# Fitting a Minibinder to a DUF2849 Protein from Paracoccus

A protein surface that mixes oily and charged side chains poses an awkward problem: a partner has to cover the hydrocarbon without stranding a charge away from water. One such surface, formed by a helix and the nearby N-terminal loop, belonged to the target here, a DUF2849 domain-containing protein from Paracoccus. All structures and binding outcomes described here were computed, and none was measured.

Target sequence: MQNVFLPTPSRPGVVQAEDIVNGRRVWMTDDGWSSNPAMAVLHEDEAIAELALLRAMGQPDRIAAAQLVEARRGTNGPEPLTGRDMTPA

The starting binder was a helical minibinder of 94 residues: MNLALFIFLLLAEVDDESVREVIEEAFEIIEELIEYMKKSFSEKDQATTIREVRRRIKEVLEKYSYDDEDREEIMSFIETQFRQYFASYLKSAQ

Here is the predicted structure of the unmutated complex.
């Protein structure tokens, strides 16, 4: 399993998933899930991020395909890195 | 699925005796810490627990004569199985 990304201060990340009802992409917030990635918790600690991923994986009746993806801190909140950070392993 | 059955099925797929011993020891640690996590919802305490699980499992692996690549592979395998088991447990606890 070489493709599990665990955030650090130099490579932060967010928990991304898919809403089970409508299939849209959602991100884990302090108290739930949002379709706006700027509302996501930006993780910089490997262990806290892994805990967040585990909590997401435990919600199969809410979301699916939970994963940690790299994100940067933007002016209005976290910005997931798309395309480039999804390169083949 | 309960933890004992999960471990039994997992061990049936592993041929190497020392790897089986590592998995058994690792899941004893994991079981203890899952029970602690059930009693605490503090994110900081739970993150500390995950760090401790990782540290203790690495200590178990150091008792065996694995090279670095095998040790990392075994560790990654155990972490994958832990995540699968824990997610299944959280689902059933709802």
């Amino acid at each position: 399993m070489q493709n599990v990304f665990l955030p650090t201060p130099s490579r932060p990340g967010v928990v991304q998933a898919e809403d089970i009802v409508n299939g849209r992409r959602v991100w884990m917030t302090d108290d739930g899930w949002s379709s706006n990635p700027a509302m996501a918790v930006l993780h910089e600690d490997e262990a806290i991020a892994e805990l967040a991923l585990l909590r997401a994986m435990g919600q199969p009746d809410r979301i699916a395909a939970a994963q940690l993806v790299e994100a940067r801190r933007g002016t209005n909140g976290p910005e997931p890195l798309t395309g480039r950070d999804m390169t083949p392993a | 699925m309960n933890l004992a059955l999960f471990i039994f099925l997992l061990l049936a797929e592993v041929d190497d005796e020392s790897v089986r011993e590592v998995i058994e020891e690792a899941f004893e640690i994991i079981e203890e810490l899952i029970e602690y996590m059930k009693k605490s919802f503090s994110e900081k305490d739970q993150a500390t627990t995950i760090r401790e699980v990782r540290r203790r499992i690495k200590e178990v692996l150091e008792k065996y004569s694995y090279d670095d690549e095998d040790r990392e592979e075994i560790m990654s395998f155990i972490e994958t199985q832990f995540r699968q088991y824990f997610a299944s447990y959280l689902k059933s606890a709802q």

Each mutant was built from the incumbent, the best design up to that point, and compared with it. The starting design, which the model could not place reliably on the target, was the first incumbent.

## Arg51His/Gln94Glu

Arg51 lay in the binder's third helix and Gln94 at its C-terminal tip, neither with a known partner. With histidine and glutamate in their places, the binder was less likely to bind, by the model. It still had no dependable placement, so contacts could not explain the decline.

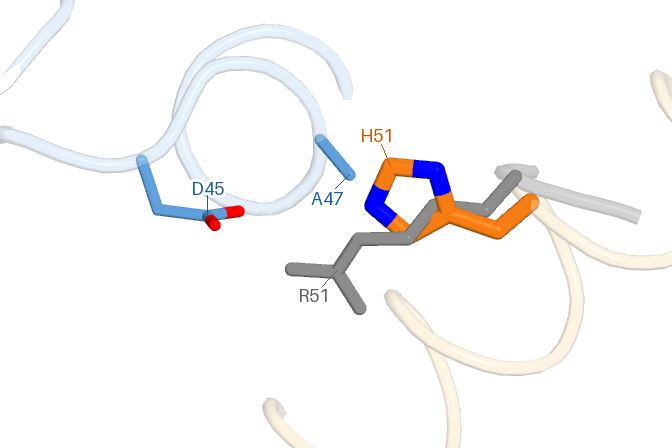
Arg51His near target Asp45 and Ala47, with the old side chain in gray, the new one in orange and target residues in blue. These views use one predicted model apiece and draw its polar contacts as dashes; the text goes by what most predictions agree on, which may be fewer bonds.

## Glu13Gly/Ala47Val/Met75Arg

These mutations fell in the binder's first, third and fourth helices, again with no established contacts to lose. The mutant was expected to be a stronger binder and became the incumbent.

A defined complex now emerged, with binder Val47 nestled against target Ala47, Ile48 and Leu51, while Gly13 and Arg75 made no consistent contact. Valine's extra methyl groups plausibly suited that hydrophobic patch, though its contribution was not isolated.

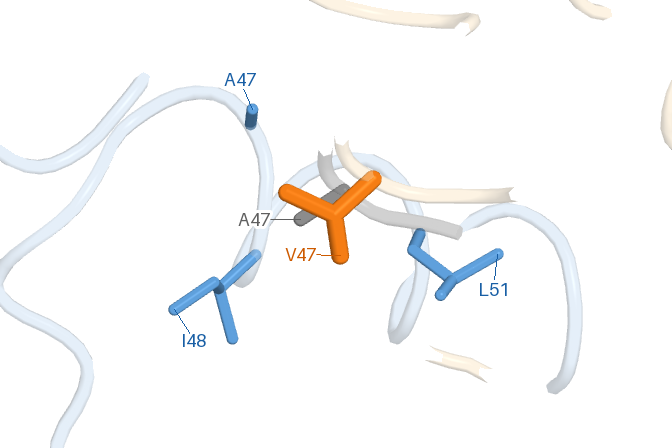
Binder mutation Ala47Val beside target Ala47, Ile48 and Leu51.

## Glu43Val/Arg83Lys

Binder Glu43, in the third helix, formed a salt bridge with target Arg55. Binder Arg83, in the fourth, formed another with target Glu50 and lay against Val4 and Leu54. Changing both gave a mutant that was far less likely to bind, by the model, and had no reliable pose.

Valine could not pair with a charge, and lysine, although positive, lacked arginine's reach and broad hydrogen-bonding head. Either loss could have been responsible.

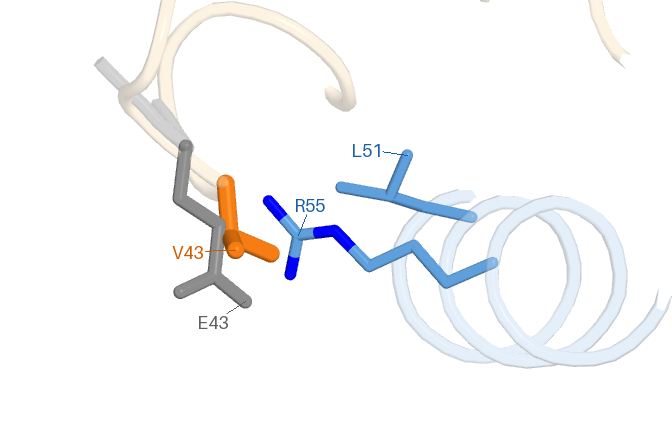
Glu43Val near target Leu51 and Arg55, with the mutant overlaid on the incumbent's pose.

## Ile50Thr

Binder Ile50, in the third helix, rested among target Ala47, Glu50, Leu51 and Leu54. Threonine at this position was expected to make a much weaker binder, and the model could no longer settle on a complex.

This single mutation kept the branched shape but shortened the side chain and added a hydroxyl. It probably left a gap and put a polar group where the target mostly offered hydrocarbon.

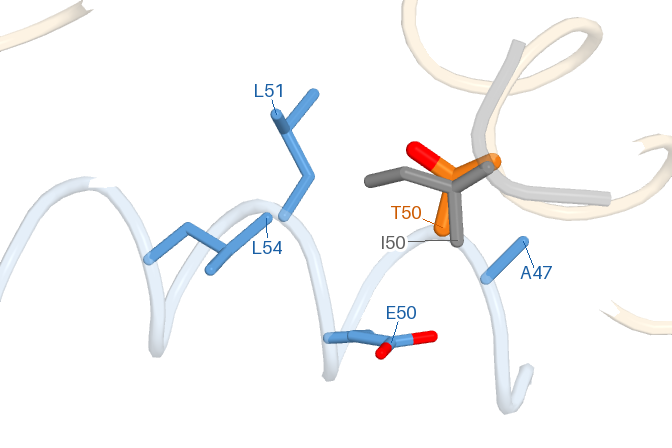
Ile50Thr among target Ala47, Glu50, Leu51 and Leu54.

## Arg54Phe/Thr80Asn

Binder Arg54, in the third helix, made a salt bridge with target Glu50, while Thr80, in the fourth, only grazed target Met1 and Gln2. By the model, the double mutant was more likely to bind, and it took over as incumbent.

Phe54 lay against target Leu6, Glu46 and Glu50, and Asn80 brushed Gln2 and Val4. Binder Ser76 gained a hydrogen bond to the target's Val4 backbone and Phe82 reached target Leu54, while Arg83 left target Val4 and Lys91 left Pro60. The ring may have covered enough nonpolar surface to repay the lost salt bridge, especially as Arg83 still paired with target Glu50. Asn80 may also have contributed.

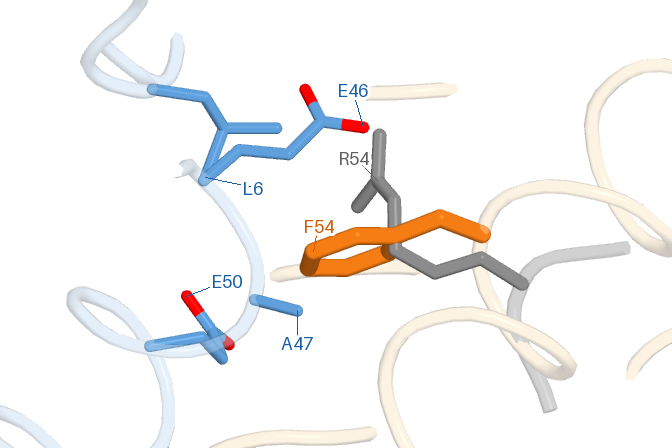
Arg54Phe beside target Leu6, Glu46, Ala47 and Glu50.

## Val47Met/Arg75Tyr/Ser76Tyr

Binder Val47 touched target Ala47 and Ile48. In the fourth helix, Arg75 and Ser76 both hydrogen-bonded to the target's Val4 backbone, and Ser76 also met Asn3. The three replacements were expected to yield a far weaker binder.

No trustworthy pose remained. Adjacent tyrosines may have crowded the N-terminal loop and disrupted its backbone bonds, or methionine may have fitted valine's patch poorly.

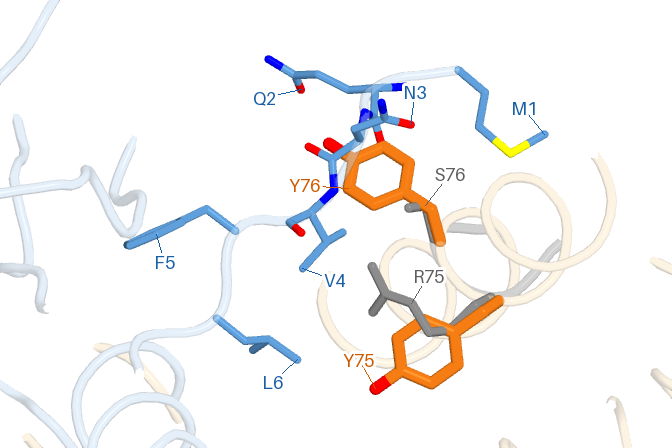
Ser76Tyr and Arg75Tyr along target Met1 to Leu6, with the mutant overlaid on the incumbent's pose.

## Phe77Tyr/Arg83Phe/Leu90Ile

Along the binder's fourth helix, Phe77 touched target Met1, Arg83 paired with Glu50 while lying across Leu53 and Met57, and Leu90 skimmed Leu54. Binding became far less likely, by the model, and the complex lost its definition.

Tyr77 and Ile90 were fairly conservative changes, so suspicion fell mainly on Phe83, which could cover hydrocarbon but offered target Glu50 no countercharge.

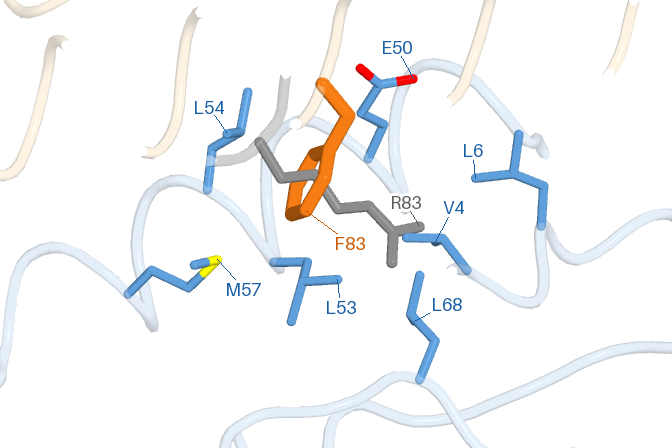
Arg83Phe near target Glu50, Leu53, Leu54 and Met57.

## Phe54Tyr/Arg83Leu/Leu90Phe

Binder Phe54 sat against target Leu6, Glu46 and Glu50, and Arg83 and Leu90 had the contacts just described. A much weaker binder was expected from this combination, which could not be placed with confidence.

Lysine, phenylalanine and leucine at position 83 had now all accompanied large predicted losses, suggesting a need for arginine itself. None was tested alone, however, and here the hydroxyl of Tyr54 or the bulk of Phe90 could also have interfered.

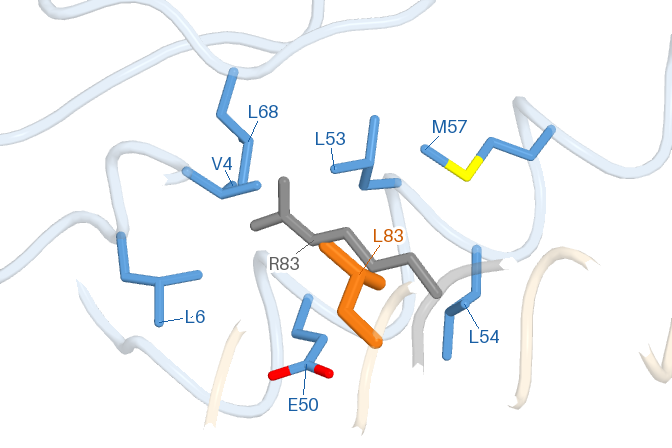
Arg83Leu near target Glu50, Leu53, Leu54 and Met57.

## Lys91Ala

Lys91, near the end of the binder's fourth helix, had no lasting contact with the target. Trimming it to alanine produced a mutant expected to be a stronger binder, which became the new incumbent.

Ala91 tucked against target Gly58 and Pro60, and binder Leu90 made fuller contact with target Leu54. A small, helix-favoring residue probably let this end of the binder sit more snugly than a long, charged one had.

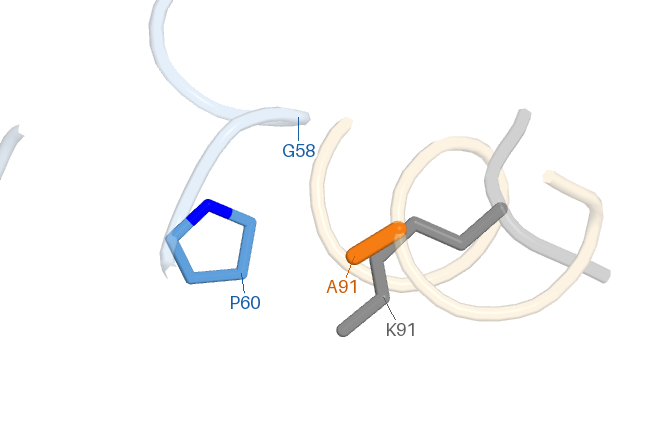
Lys91Ala beside target Gly58 and Pro60.

## Glu17Pro

Glu17 sat early in the binder's second helix, away from the interface. The proline mutant was less likely to bind, by the model.

Pro17 did not reach the target either. Elsewhere, binder Glu72 lost touch with target Asn3, and binder Glu79 met target Val4 while coming close to the like charge of Glu50. Proline may have subtly shifted the helices, but no direct contact explained the result.

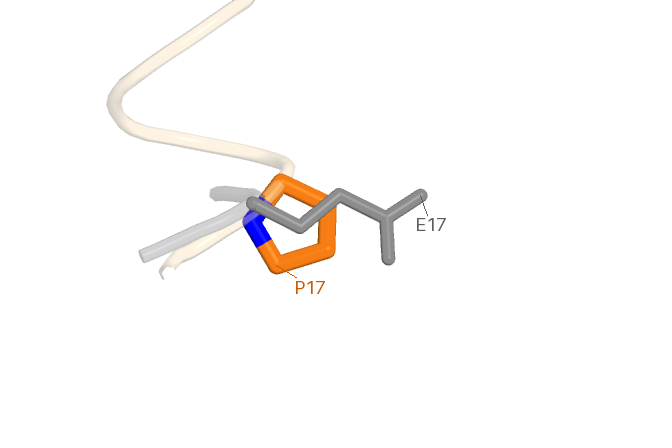
Glu17Pro, with the incumbent overlaid on the mutant's pose and no target residue near enough to draw.

## Met37Ser/Arg51Met/Leu90Ser

Binder Met37, in the second helix, lightly touched target Leu54, and Leu90 leaned on the same residue. Binder Arg51 formed a salt bridge with target Asp45 and contacted Ala47. The triple mutant was expected to be a far weaker binder.

It had no convincing pose. The serines withdrew hydrophobic cover from target Leu54 while methionine removed the partner of Asp45, and both effects may have mattered.

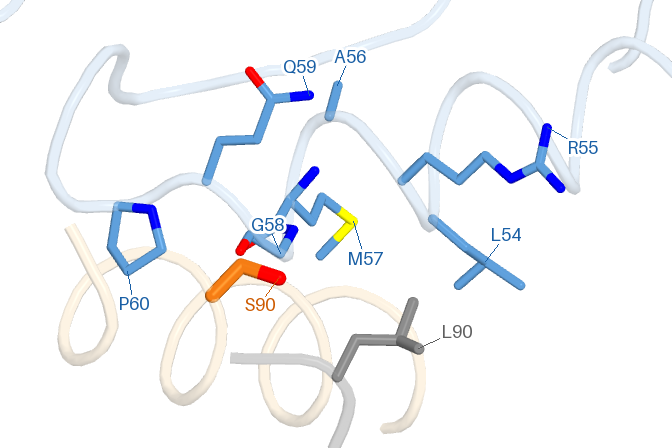
Leu90Ser near target Leu54 to Pro60, with the mutant overlaid on the incumbent's pose.

## Ala91Phe

Binder Ala91 fitted against target Gly58 and Pro60. With phenylalanine there, the model judged binding less likely.

The ring kept those neighbors and added target Met57, but binder Leu90 lost its hold on target Leu54. As with the original lysine, a large side chain seemed to hold the helix end away, so reaching an extra residue brought no net benefit.

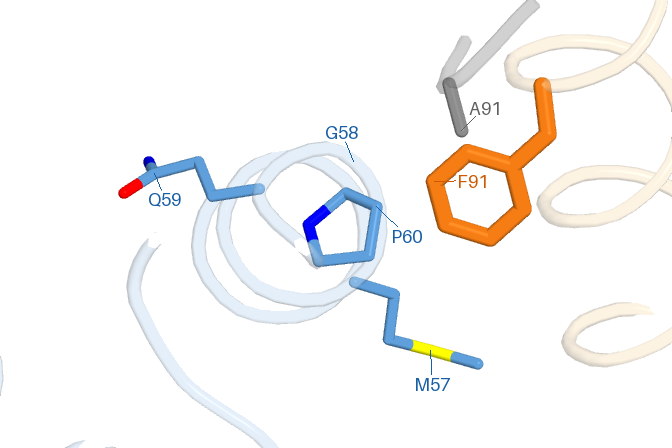
Ala91Phe beside target Met57, Gly58, Gln59 and Pro60.

## Ile50Met

In the incumbent, binder Ile50 contacted target Ala47, Glu50 and Leu51. Methionine, an equally nonpolar-looking substitute, was expected to give a much weaker binder.

Met50 touched the same residues, yet binder Glu43 slipped off target Leu51 and Val47 off target Ala47. Binder Glu79 again met target Val4 and approached Glu50. Together with the threonine result, this suggested that position 50 needed both isoleucine's hydrophobicity and its compact, branched shape.

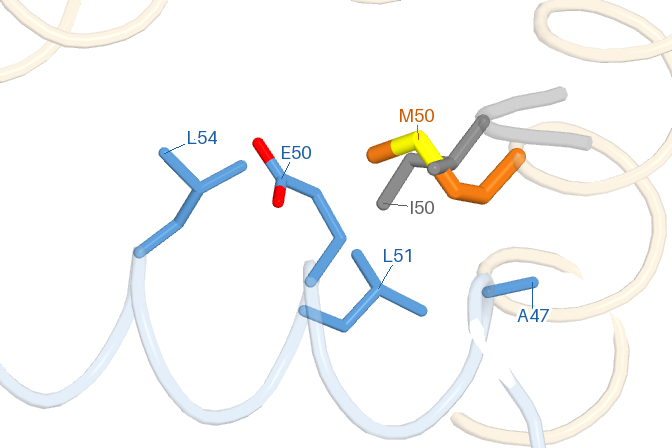
Ile50Met among target Ala47, Glu50, Leu51 and Leu54.

## Arg51Lys/Ser76Pro/Ala91Gln

Binder Arg51 paired with target Asp45, Ser76 hydrogen-bonded to the target's Val4 backbone, and Ala91 met Gly58 and Pro60. By the model, replacing all three made binding far less likely.

Lys51 still touched target Ala47 but formed no salt bridge. Pro76 lay against target Gln2 and Asn3 without the hydrogen bond, and Gln91 kept alanine's neighbors. Binder Val47 also lost target Leu51, and Phe54 lost Leu6 and Glu46. The missing polar links, along with proline's strain on a helix, plausibly loosened the wider interface.

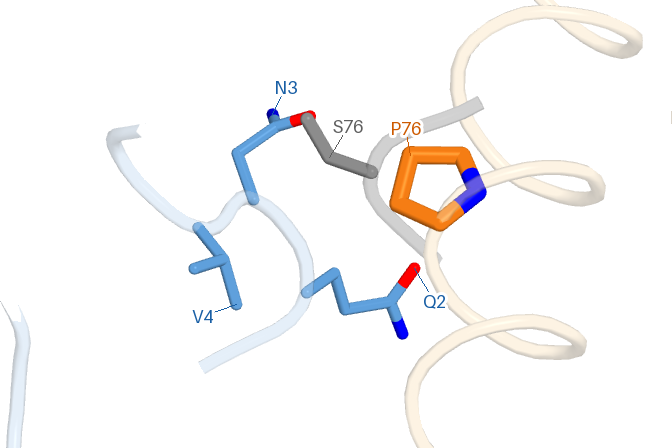
Ser76Pro beside target Gln2, Asn3 and Val4.

## Met37Gly/Glu43Leu/Phe54Pro

Binder Met37 grazed target Leu54, Glu43 touched Leu51 and paired with Arg55, and Phe54 covered Leu6, Glu46 and Glu50. The mutant was expected to be a far weaker binder, and no well-defined complex survived.

Leucine, like valine before it, left target Arg55 without its acidic partner. Glycine and proline also tend to destabilize helices, so the fold itself may have suffered.

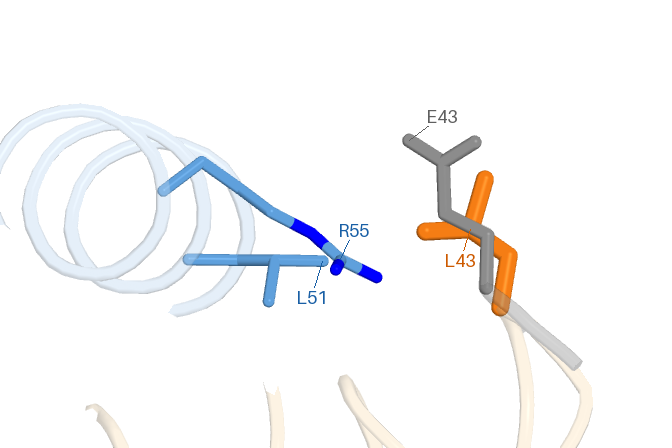
Glu43Leu near target Leu51 and Arg55.

## Glu43Asp/Ser76Asp/Glu79Ile

Binder Glu43 met target Leu51 and Arg55, Ser76 engaged Asn3 and Val4, and Glu79, in the fourth helix, lightly brushed Val4 and Leu6. This mutant was more likely to bind, by the model, and replaced the incumbent.

Asp43 preserved the salt bridge, Asp76 retained a hydrogen bond to the target's Val4 backbone, and Ile79 settled against Val4. Binder Phe77 contacted target Met1 and Asn80 bonded to the Gln2 backbone, although Glu72 left Asn3. Isoleucine may have helped by putting hydrocarbon beside a valine and removing an acid near target Glu50, but the three effects could not be separated.

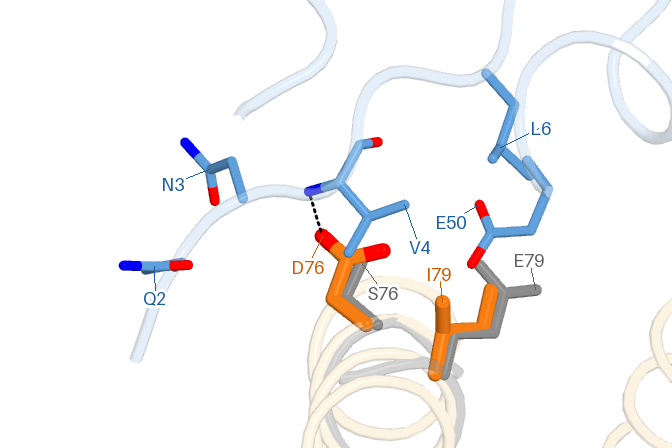
Ser76Asp and Glu79Ile near target Gln2, Asn3, Val4, Leu6 and Glu50.

## The resulting design

That mutant was the best overall, combining Glu13Gly/Ala47Val/Met75Arg, Arg54Phe/Thr80Asn, Lys91Ala and Glu43Asp/Ser76Asp/Glu79Ile. It was expected to be a far stronger binder than the starting design, and its interface was predicted with confidence.

Final sequence: MNLALFIFLLLAGVDDESVREVIEEAFEIIEELIEYMKKSFSDKDQVTTIREVFRRIKEVLEKYSYDDEDREEIRDFIINQFRQYFASYLASAQ

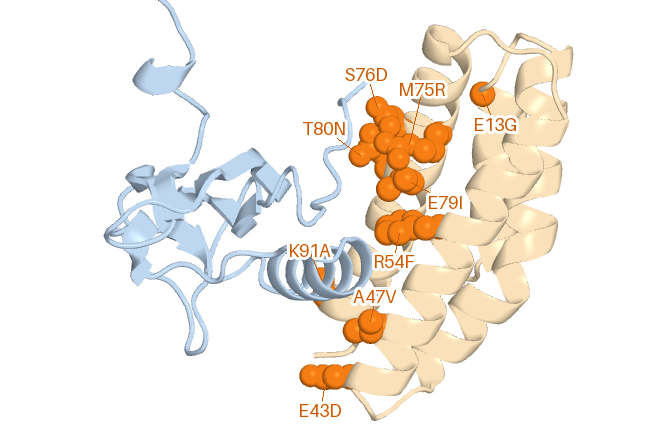
The final complex, with the target in pale blue, the binder in pale orange and side chains that differ from the start as orange spheres.

## What this target wants from a binder

The predictions favored close-fitting hydrophobic cover for the target's helix. Binder Val47 and Ile50 covered the patch around target Ala47 and Leu51, with Ile50 the most clearly demonstrated requirement. Binder Phe54 reached toward target Leu6, Phe82, Phe86 and Leu90 surrounded target Leu54, and a small Ala91 suited target Pro60.

Around that core, the favored designs matched charges: an acid at binder position 43 for target Arg55, Arg51 for target Asp45, and Arg83 for target Glu50. Along the target's N-terminal loop, binder Arg75, Asp76 and Asn80 supplied hydrogen bonds to the backbone, while Phe77 and Ile79 covered target Met1 and Val4.

The predictions disfavored threonine or methionine at binder position 50, bulk at 91 and proline at 17. With less certainty, because the mutations came in groups, they also argued against removing the paired charges, swapping Arg51 or Arg83 for lysine, and placing tyrosine or proline against the target's N-terminal loop.